# Replacements in a minibinder against Cu-Zn superoxide dismutase

The target is a fungal Cu-Zn superoxide dismutase, an enzyme that converts superoxide into oxygen and hydrogen peroxide. The binding site consists of loops and short helical stretches, faced by two helices of a 93-residue minibinder.

Target sequence: MVKAVTVLRGDAKVSGTVIFEQASEGAPTTITYDITGNDANAKRGFHIHTFGDNTNGCTSAGPHFNPFGKTHGAPSDEARHVGDLGNIETDAQGNAKGTITDSLVQLIGPNSVIGRTVVVHAGTDDLGKGDNEESLKTGNAGPRPACGVIGISS

Starting binder sequence: LFFLILRLKRRRIRRQYRRFLKVDRQEMRRVIQQIRDDPDGKGPDADAKKQKKIKAVKKAYQQDEKQVKRQMQQQMRQFARRLARRFAALAAA

Backbone model:
């Protein structure tokens, strides 16, 4: 069992925690998020970015973590980045709580996401189905109001 | 002093953008190579389909690089506003 955690911070209002748990190498990773301060009834891109570097806010975290050289997609797509976790959905109070189980996100091994950055975007991820070429890289999810580096947890 | 601080921040943001571009272009090359190496692209139009996807990938990276640049410019403007408020507060004290 390996556990990792990030605290999302950034421009003022969006914040929260994301907890990662993996039983053993190759096992699915359980991702539990509790994020507040978003707009009500919204969908927001939720991605793991390559670098644990927020020396220039969330932009220094770089692109979606993509060790296998794929185009952007939904979590259920064969063609996706490892970091492509789709959208979180906010309630009427602007809160998003939930759990994702994902087989590509790993805490153990050469493609571990420990030390990388979770980003909650200001826009909606089109899941690779948008009408422009940028959909293949970013899903048109837009700015990065909150992010956090993924650290080892007890 | 105010304009010196802004100049130093702008230089740092430009340096960070150049680092982003370097990584981004290495990733783009890997994505393109995977498309070229795909054995399932063996139909009558396989080479044309691969070239069309490669063009779309290149354009996606270009569009995102422009958006990241705009985001860094917005961060610079926010920094400048915060710095101006600090200087105004010091002058009022």

All structures and changes in binding here are computed, not measured. Each trial makes one or two replacements in the parent, meaning the best binder design so far.

## Trial 1: Y61F

Is Y61F expected to mature affinity?

Prediction: No, it erodes affinity. In the parent, Y61 on binder helix 2 rests against target K137. Phenylalanine keeps the ring but lacks the hydroxyl, and the variant cannot be placed reliably on the target. The hydroxyl seems to matter, although the contacts do not show why.

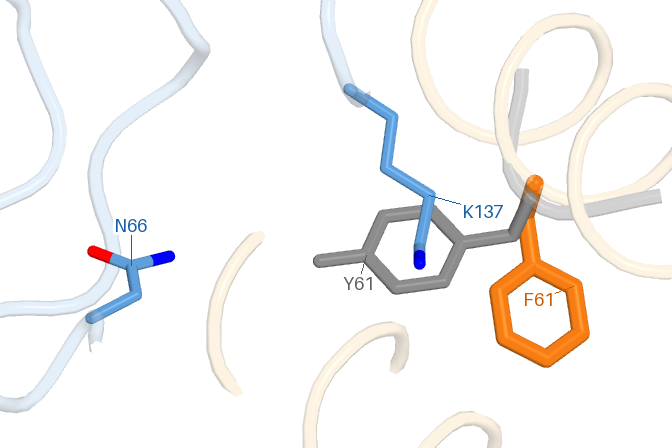
Y61F laid onto the parent's pose, with the old side chain gray, the new one orange, and target N66 and K137 blue. In every panel, a dashed line is a polar contact in that particular model; some don't hold up in repeat predictions, and the text doesn't count them.

## Trial 2: Q63L

Is the Q63L variant modelled to bind less or more avidly than the parent?

Prediction: Far more avidly, and Q63L is carried forward. On binder helix 2, Q63 hydrogen-bonds to the backbone of target E134, whereas leucine only grazes that residue. The contacts do not explain the gain, though leucine's preference for helices may steady this part of the binder.

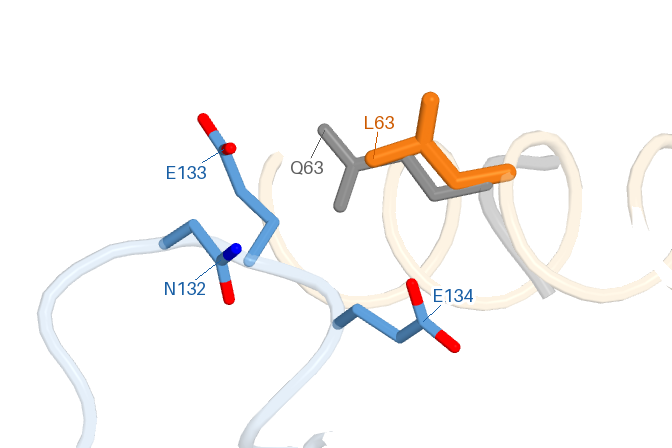
Q63L beside target N132, E133 and E134.

## Trial 3: Q34T and Q75L

Which label fits Q34T with Q75L: beneficial, detrimental or neutral?

Prediction: Neutral, so the parent stays. On binder helix 1, Q34 only brushes target F68 and G69, while threonine hydrogen-bonds to the G69 backbone and lies against target K70. On helix 2, leucine gives up the hydrogen bonds from Q75 to target N56 and T59. A gain and a loss may be cancelling.

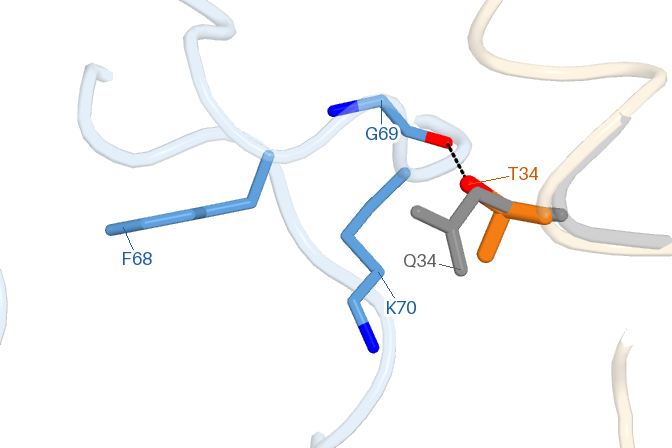
Q34T beside target F68, G69 and K70.

## Trial 4: D24N

Going by computed binding, would I regret ordering D24N?

Prediction: Probably; binding gets much worse. D24 on binder helix 1 forms a salt bridge with target K137. Asparagine, similar in size but uncharged, makes a hydrogen bond instead. Losing the charge pairing is the likely cost, and a new bond from binder Q75 to the backbone of target N56 does not make up for it.

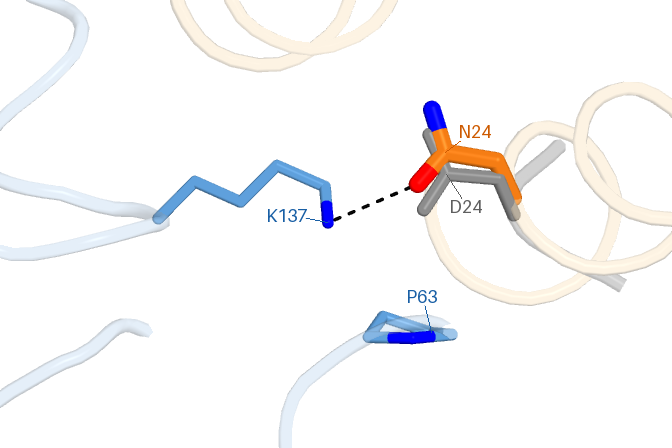
D24N beside target P63 and K137.

## Trial 5: F20K

Can the F20K variant be expected to out-bind the parent?

Prediction: No, it falls far short. F20 on binder helix 1 makes only glancing contact with target K137, yet the lysine variant has no dependable binding pose. A positive charge may be unwelcome so near K137, or the aromatic ring may supply a shape that a flexible chain cannot.

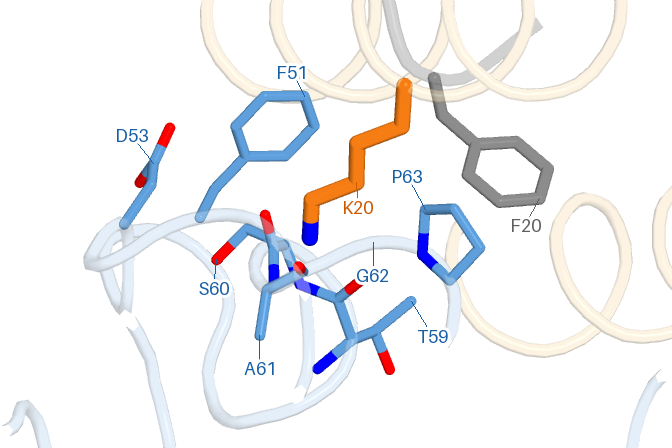
F20K laid onto the parent's pose, near target F51, D53, S60, G62 and P63.

## Trial 6: D64G

Would D64G count as affinity-maturing in the models?

Prediction: No, it erodes affinity severely. D64 on binder helix 2 sits against target K137 and T138 and forms a salt bridge with that lysine. Glycine removes the side chain, and the variant's placement becomes uncertain. Lost contacts and a floppier helix probably outweigh any relief from repulsion by nearby target E134.

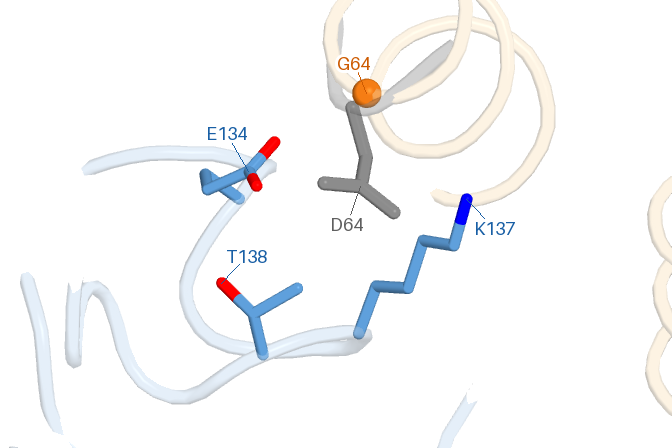
D64G beside target E134, K137 and T138.

## Trial 7: E27T

Should we expect the E27T variant to bind less or more avidly than the parent?

Prediction: Much less avidly. E27 on binder helix 1 lies against target N66 and hydrogen-bonds to it. With threonine, no convincing complex emerges. Its short, branched side chain may fail to reach N66, and it is also less suited to a helix.

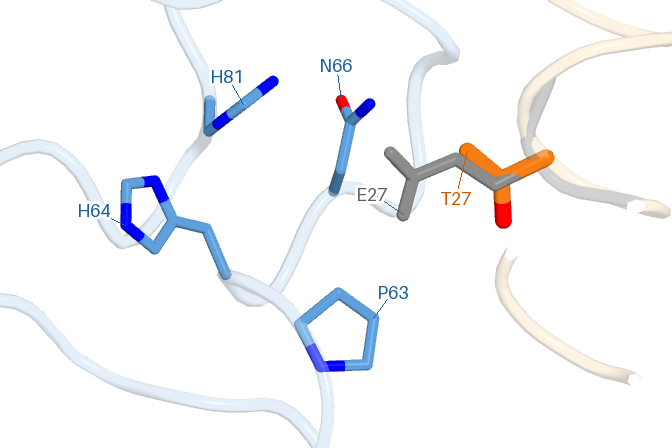
E27T laid onto the parent's pose, near target P63, H64, N66 and H81.

## Trial 8: A56Y and V68N

Is the pairing of A56Y and V68N beneficial, detrimental or neutral?

Prediction: Detrimental. Both positions lie on binder helix 2. A56 skims target E133 and L136, and tyrosine presses more fully against E133. Asparagine loses the light contact between V68 and target T59. Elsewhere, binder F20 settles against target F51 and S60. Asparagine may weaken the helix despite these added contacts, but neither replacement is tested alone.

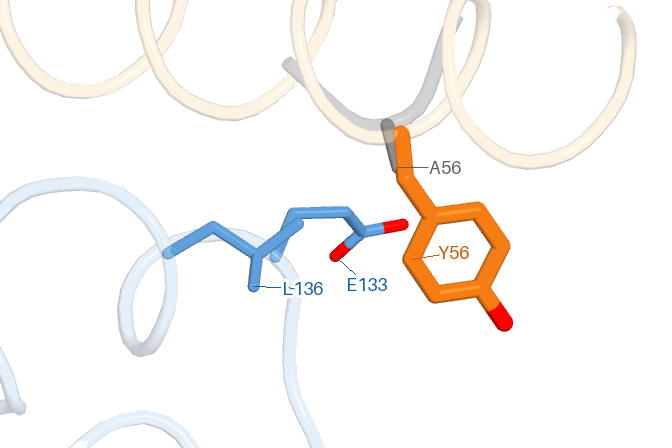
A56Y beside target E133 and L136.

## Trial 9: D24N and Q34N

Is D24N with Q34N an order I would regret, judging by modelled binding?

Prediction: Not really; binding is about unchanged, and the parent stays. Binder N24 again swaps the salt bridge to target K137 for a hydrogen bond, while N34 bonds to the backbone of target F68 and G69. Binder R30 loses its bond to the target N66 backbone, and binder D64 its packing against target T138. Since D24N alone fares so poorly, Q34N appears to compensate, perhaps through its backbone bonds.

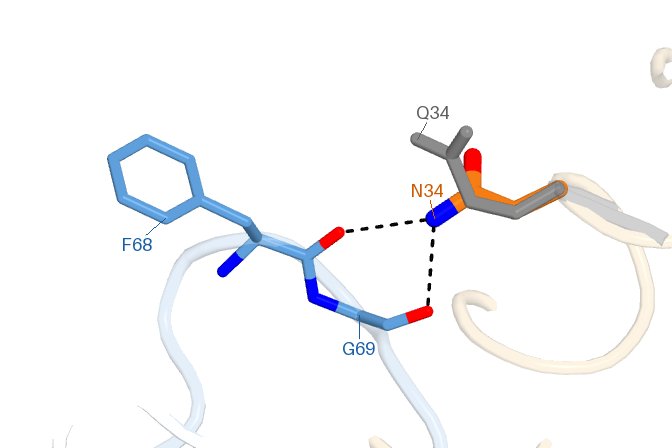
Q34N beside target F68 and G69.

## Trial 10: Q71T and Q75H

Can a variant with Q71T and Q75H beat the parent's computed binding?

Prediction: No, it falls short by a wide margin. On binder helix 2, Q71 lightly touches target T59 and P143, and Q75 hydrogen-bonds to target N56 and T59. The variant finds no reliable position on the target. Disrupted bonds or a less stable helix could be responsible, and the two replacements' effects cannot be separated.

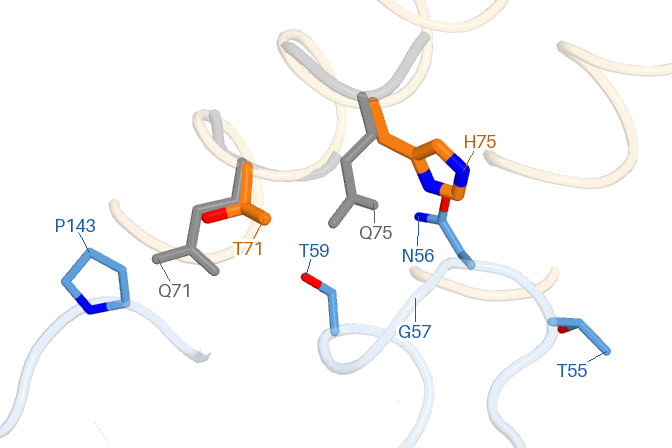
Q71T and Q75H laid onto the parent's pose, near target T55, N56, G57, T59 and P143.

## Trial 11: Q16N

Does Q16N mature the modelled affinity?

Prediction: Yes, and Q16N joins Q63L in the parent. Q16 on binder helix 1 hydrogen-bonds to target T55, whereas asparagine bonds to target N56 and nestles against it. Binder Q75 gives up its own bond to N56, and binder D64 gains contact with target E134. The shorter amide seems to fit this polar loop better.

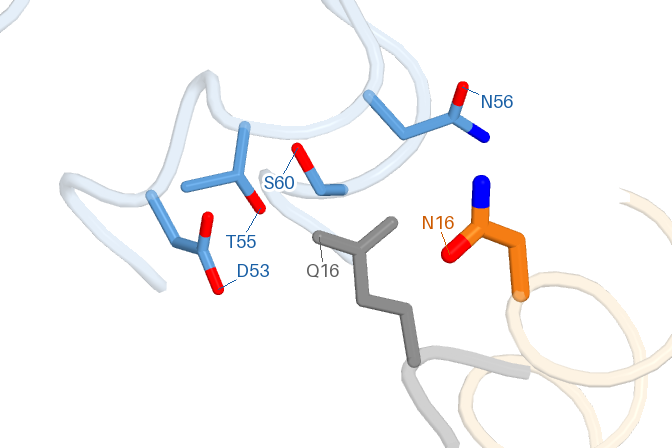
Q16N beside target D53, T55, N56 and S60.

## Trial 12: N16Y

Is the N16Y variant computed to bind less or more avidly than the parent?

Prediction: Less avidly, so the binder keeps N16. Tyrosine lies across target T55 and N56, with its hydrogen bond going to T55 instead of N56. Binder Q75 regains its bond to N56, and binder D64 loses its packing against target E134. As with glutamine, a longer side chain may fit this spot less well.

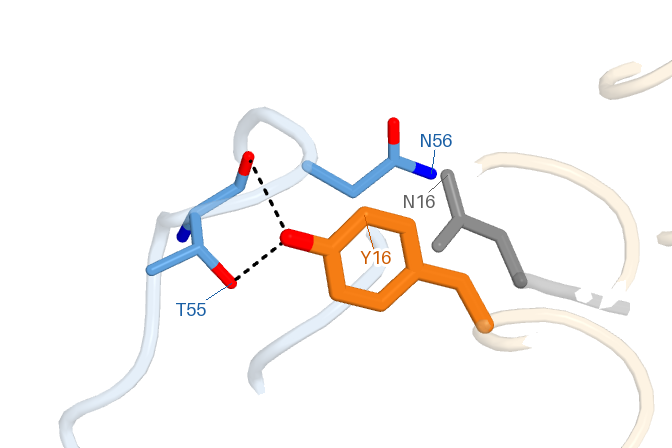
N16Y beside target T55 and N56.

## Trial 13: I13L and F20Y

How would you label I13L with F20Y: beneficial, detrimental or neutral?

Prediction: Detrimental. On binder helix 1, L13 reaches target N56, where I13 has no lasting contact. Y20 goes beyond phenylalanine's light touch on target K137, hydrogen-bonding to it and covering target G62 and P63. Binder Q34 and Q75 also gain hydrogen bonds. However, binder N16 loses its hold on target N56, and binder E27 slips off target P63, which may outweigh the gains.

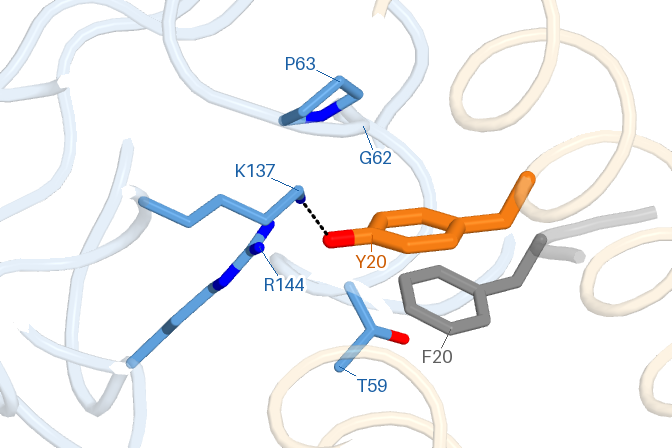
F20Y beside target T59, G62, P63, K137 and R144.

## Trial 14: Q71E

Would the expected binding make me regret ordering Q71E?

Prediction: Probably; binding gets worse. Binder Q71 just reaches target P143, while glutamate leans on target T59. The hydrogen bond to target N56 passes from binder N16 back to Q75. That shift also accompanies the setbacks in trials 12 and 13, suggesting that the N16 bond matters, though the added charge could carry its own cost.

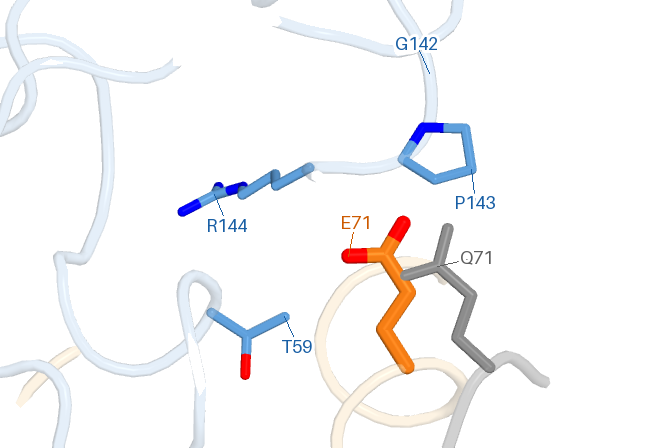
Q71E beside target T59, G142, P143 and R144.

## Trial 15: F20Y and Q75Y

In the models, can F20Y with Q75Y out-bind the parent?

Prediction: Yes, it can, and both replacements are carried forward. Binder Y20 rests on target G62 and P63, and Y75 on target N56 and G57, where the old side chains only graze K137 and N56, respectively. Binder K9 and R12 gain contacts with target T55, and binder I13 with target N56, while binder E27, R30 and Q34 lose some of theirs.

Flat rings plausibly suit the exposed backbone around these glycines. Unlike in trial 13, binder N16 also keeps its bond to target N56. Neither tyrosine is tested alone, so the credit belongs to the pair.

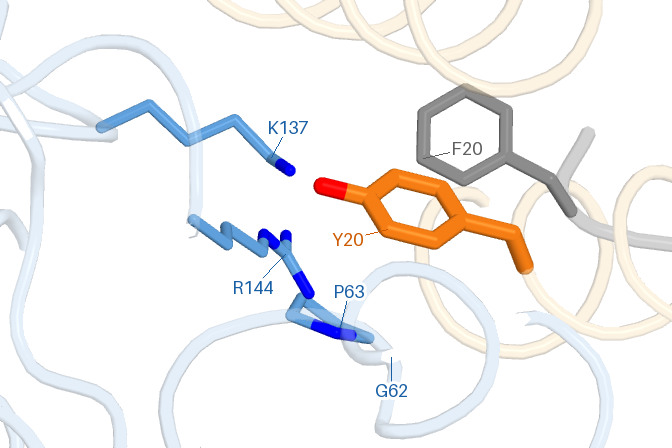
F20Y beside target G62, P63, K137 and R144.

## Trial 16: R12Q

Would R12Q be expected to mature affinity?

Prediction: No, affinity stays roughly flat, and the parent is kept. R12 on binder helix 1 lies against target T55, which glutamine scarcely reaches. Neither that contact nor the positive charge appears to contribute much.

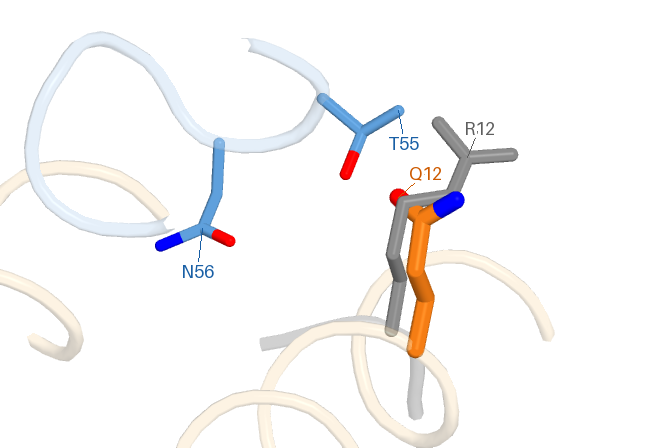
R12Q beside target T55 and N56.

## Trial 17: I13L

With I13L alone, is modelled binding less or more avid than the parent's?

Prediction: About equally avid, so the binder keeps I13. Both isoleucine and leucine sit against target N56, which suggests that this contact tolerates either branching pattern. The parent has changed since trial 13, so this does not settle what I13L contributes there.

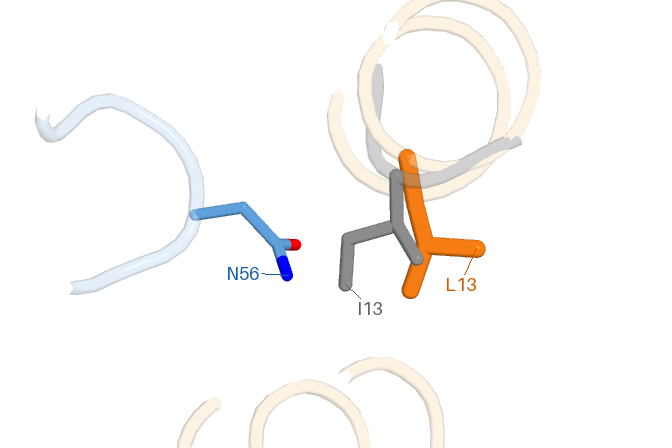
I13L beside target N56.

## Trial 18: R30Q

Which word describes R30Q: beneficial, detrimental or neutral?

Prediction: Neutral, and the parent stays. R30 on binder helix 1 hydrogen-bonds to the backbone of target P67 and rests against target G69. Glutamine keeps only the G69 contact, so the hydrogen bond seems dispensable.

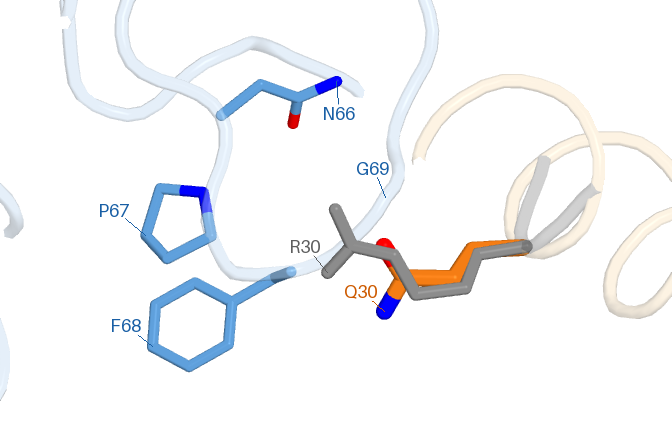
R30Q beside target N66, P67, F68 and G69.

## The final design

The best design is the trial 15 variant, carrying Q16N, F20Y, Q63L and Q75Y. It is predicted to bind far better than the starting design, and its interface is modelled with confidence.

Final binder sequence: LFFLILRLKRRRIRRNYRRYLKVDRQEMRRVIQQIRDDPDGKGPDADAKKQKKIKAVKKAYQLDEKQVKRQMQQYMRQFARRLARRFAALAAA

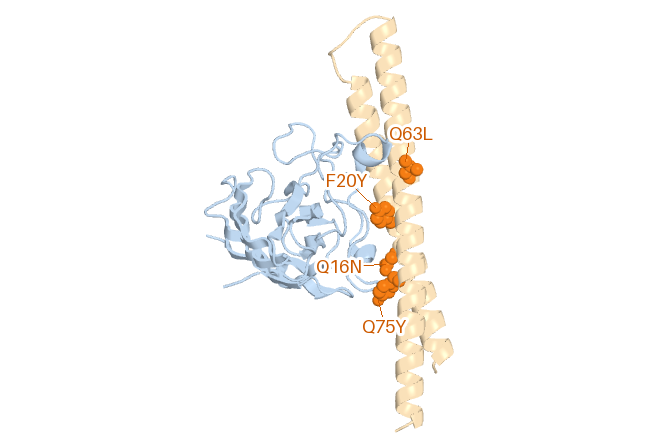
The whole final complex, with the target pale blue, the binder pale orange and the side chains that differ from the start as orange spheres.

## What this target wants from a binder

Around target K137, the predictions favor aspartates at binder positions 24 and 64 for salt bridges, with tyrosine at 61. Next to target E134, they strongly prefer leucine to glutamine at binder position 63.

Along the target stretch from T55 to N66, they favor a short amide at binder position 16, bonded to target N56, and glutamate at 27, bonded to target N66. Tyrosines at binder positions 20 and 75 are favored as a pair, covering target G62 and P63 and target N56 and G57, respectively. Binder positions 12, 13 and 30 tolerate the single replacements tried.

The predictions argue against removing the acidic side chains at 24, 27 or 64 without compensation, putting lysine at 20, dropping the hydroxyl at 61 or enlarging residue 16. They also disfavor Q71E, Q71T with Q75H, and A56Y with V68N. Added contacts alone are a poor guide, since several variants make new ones and are still predicted to bind worse.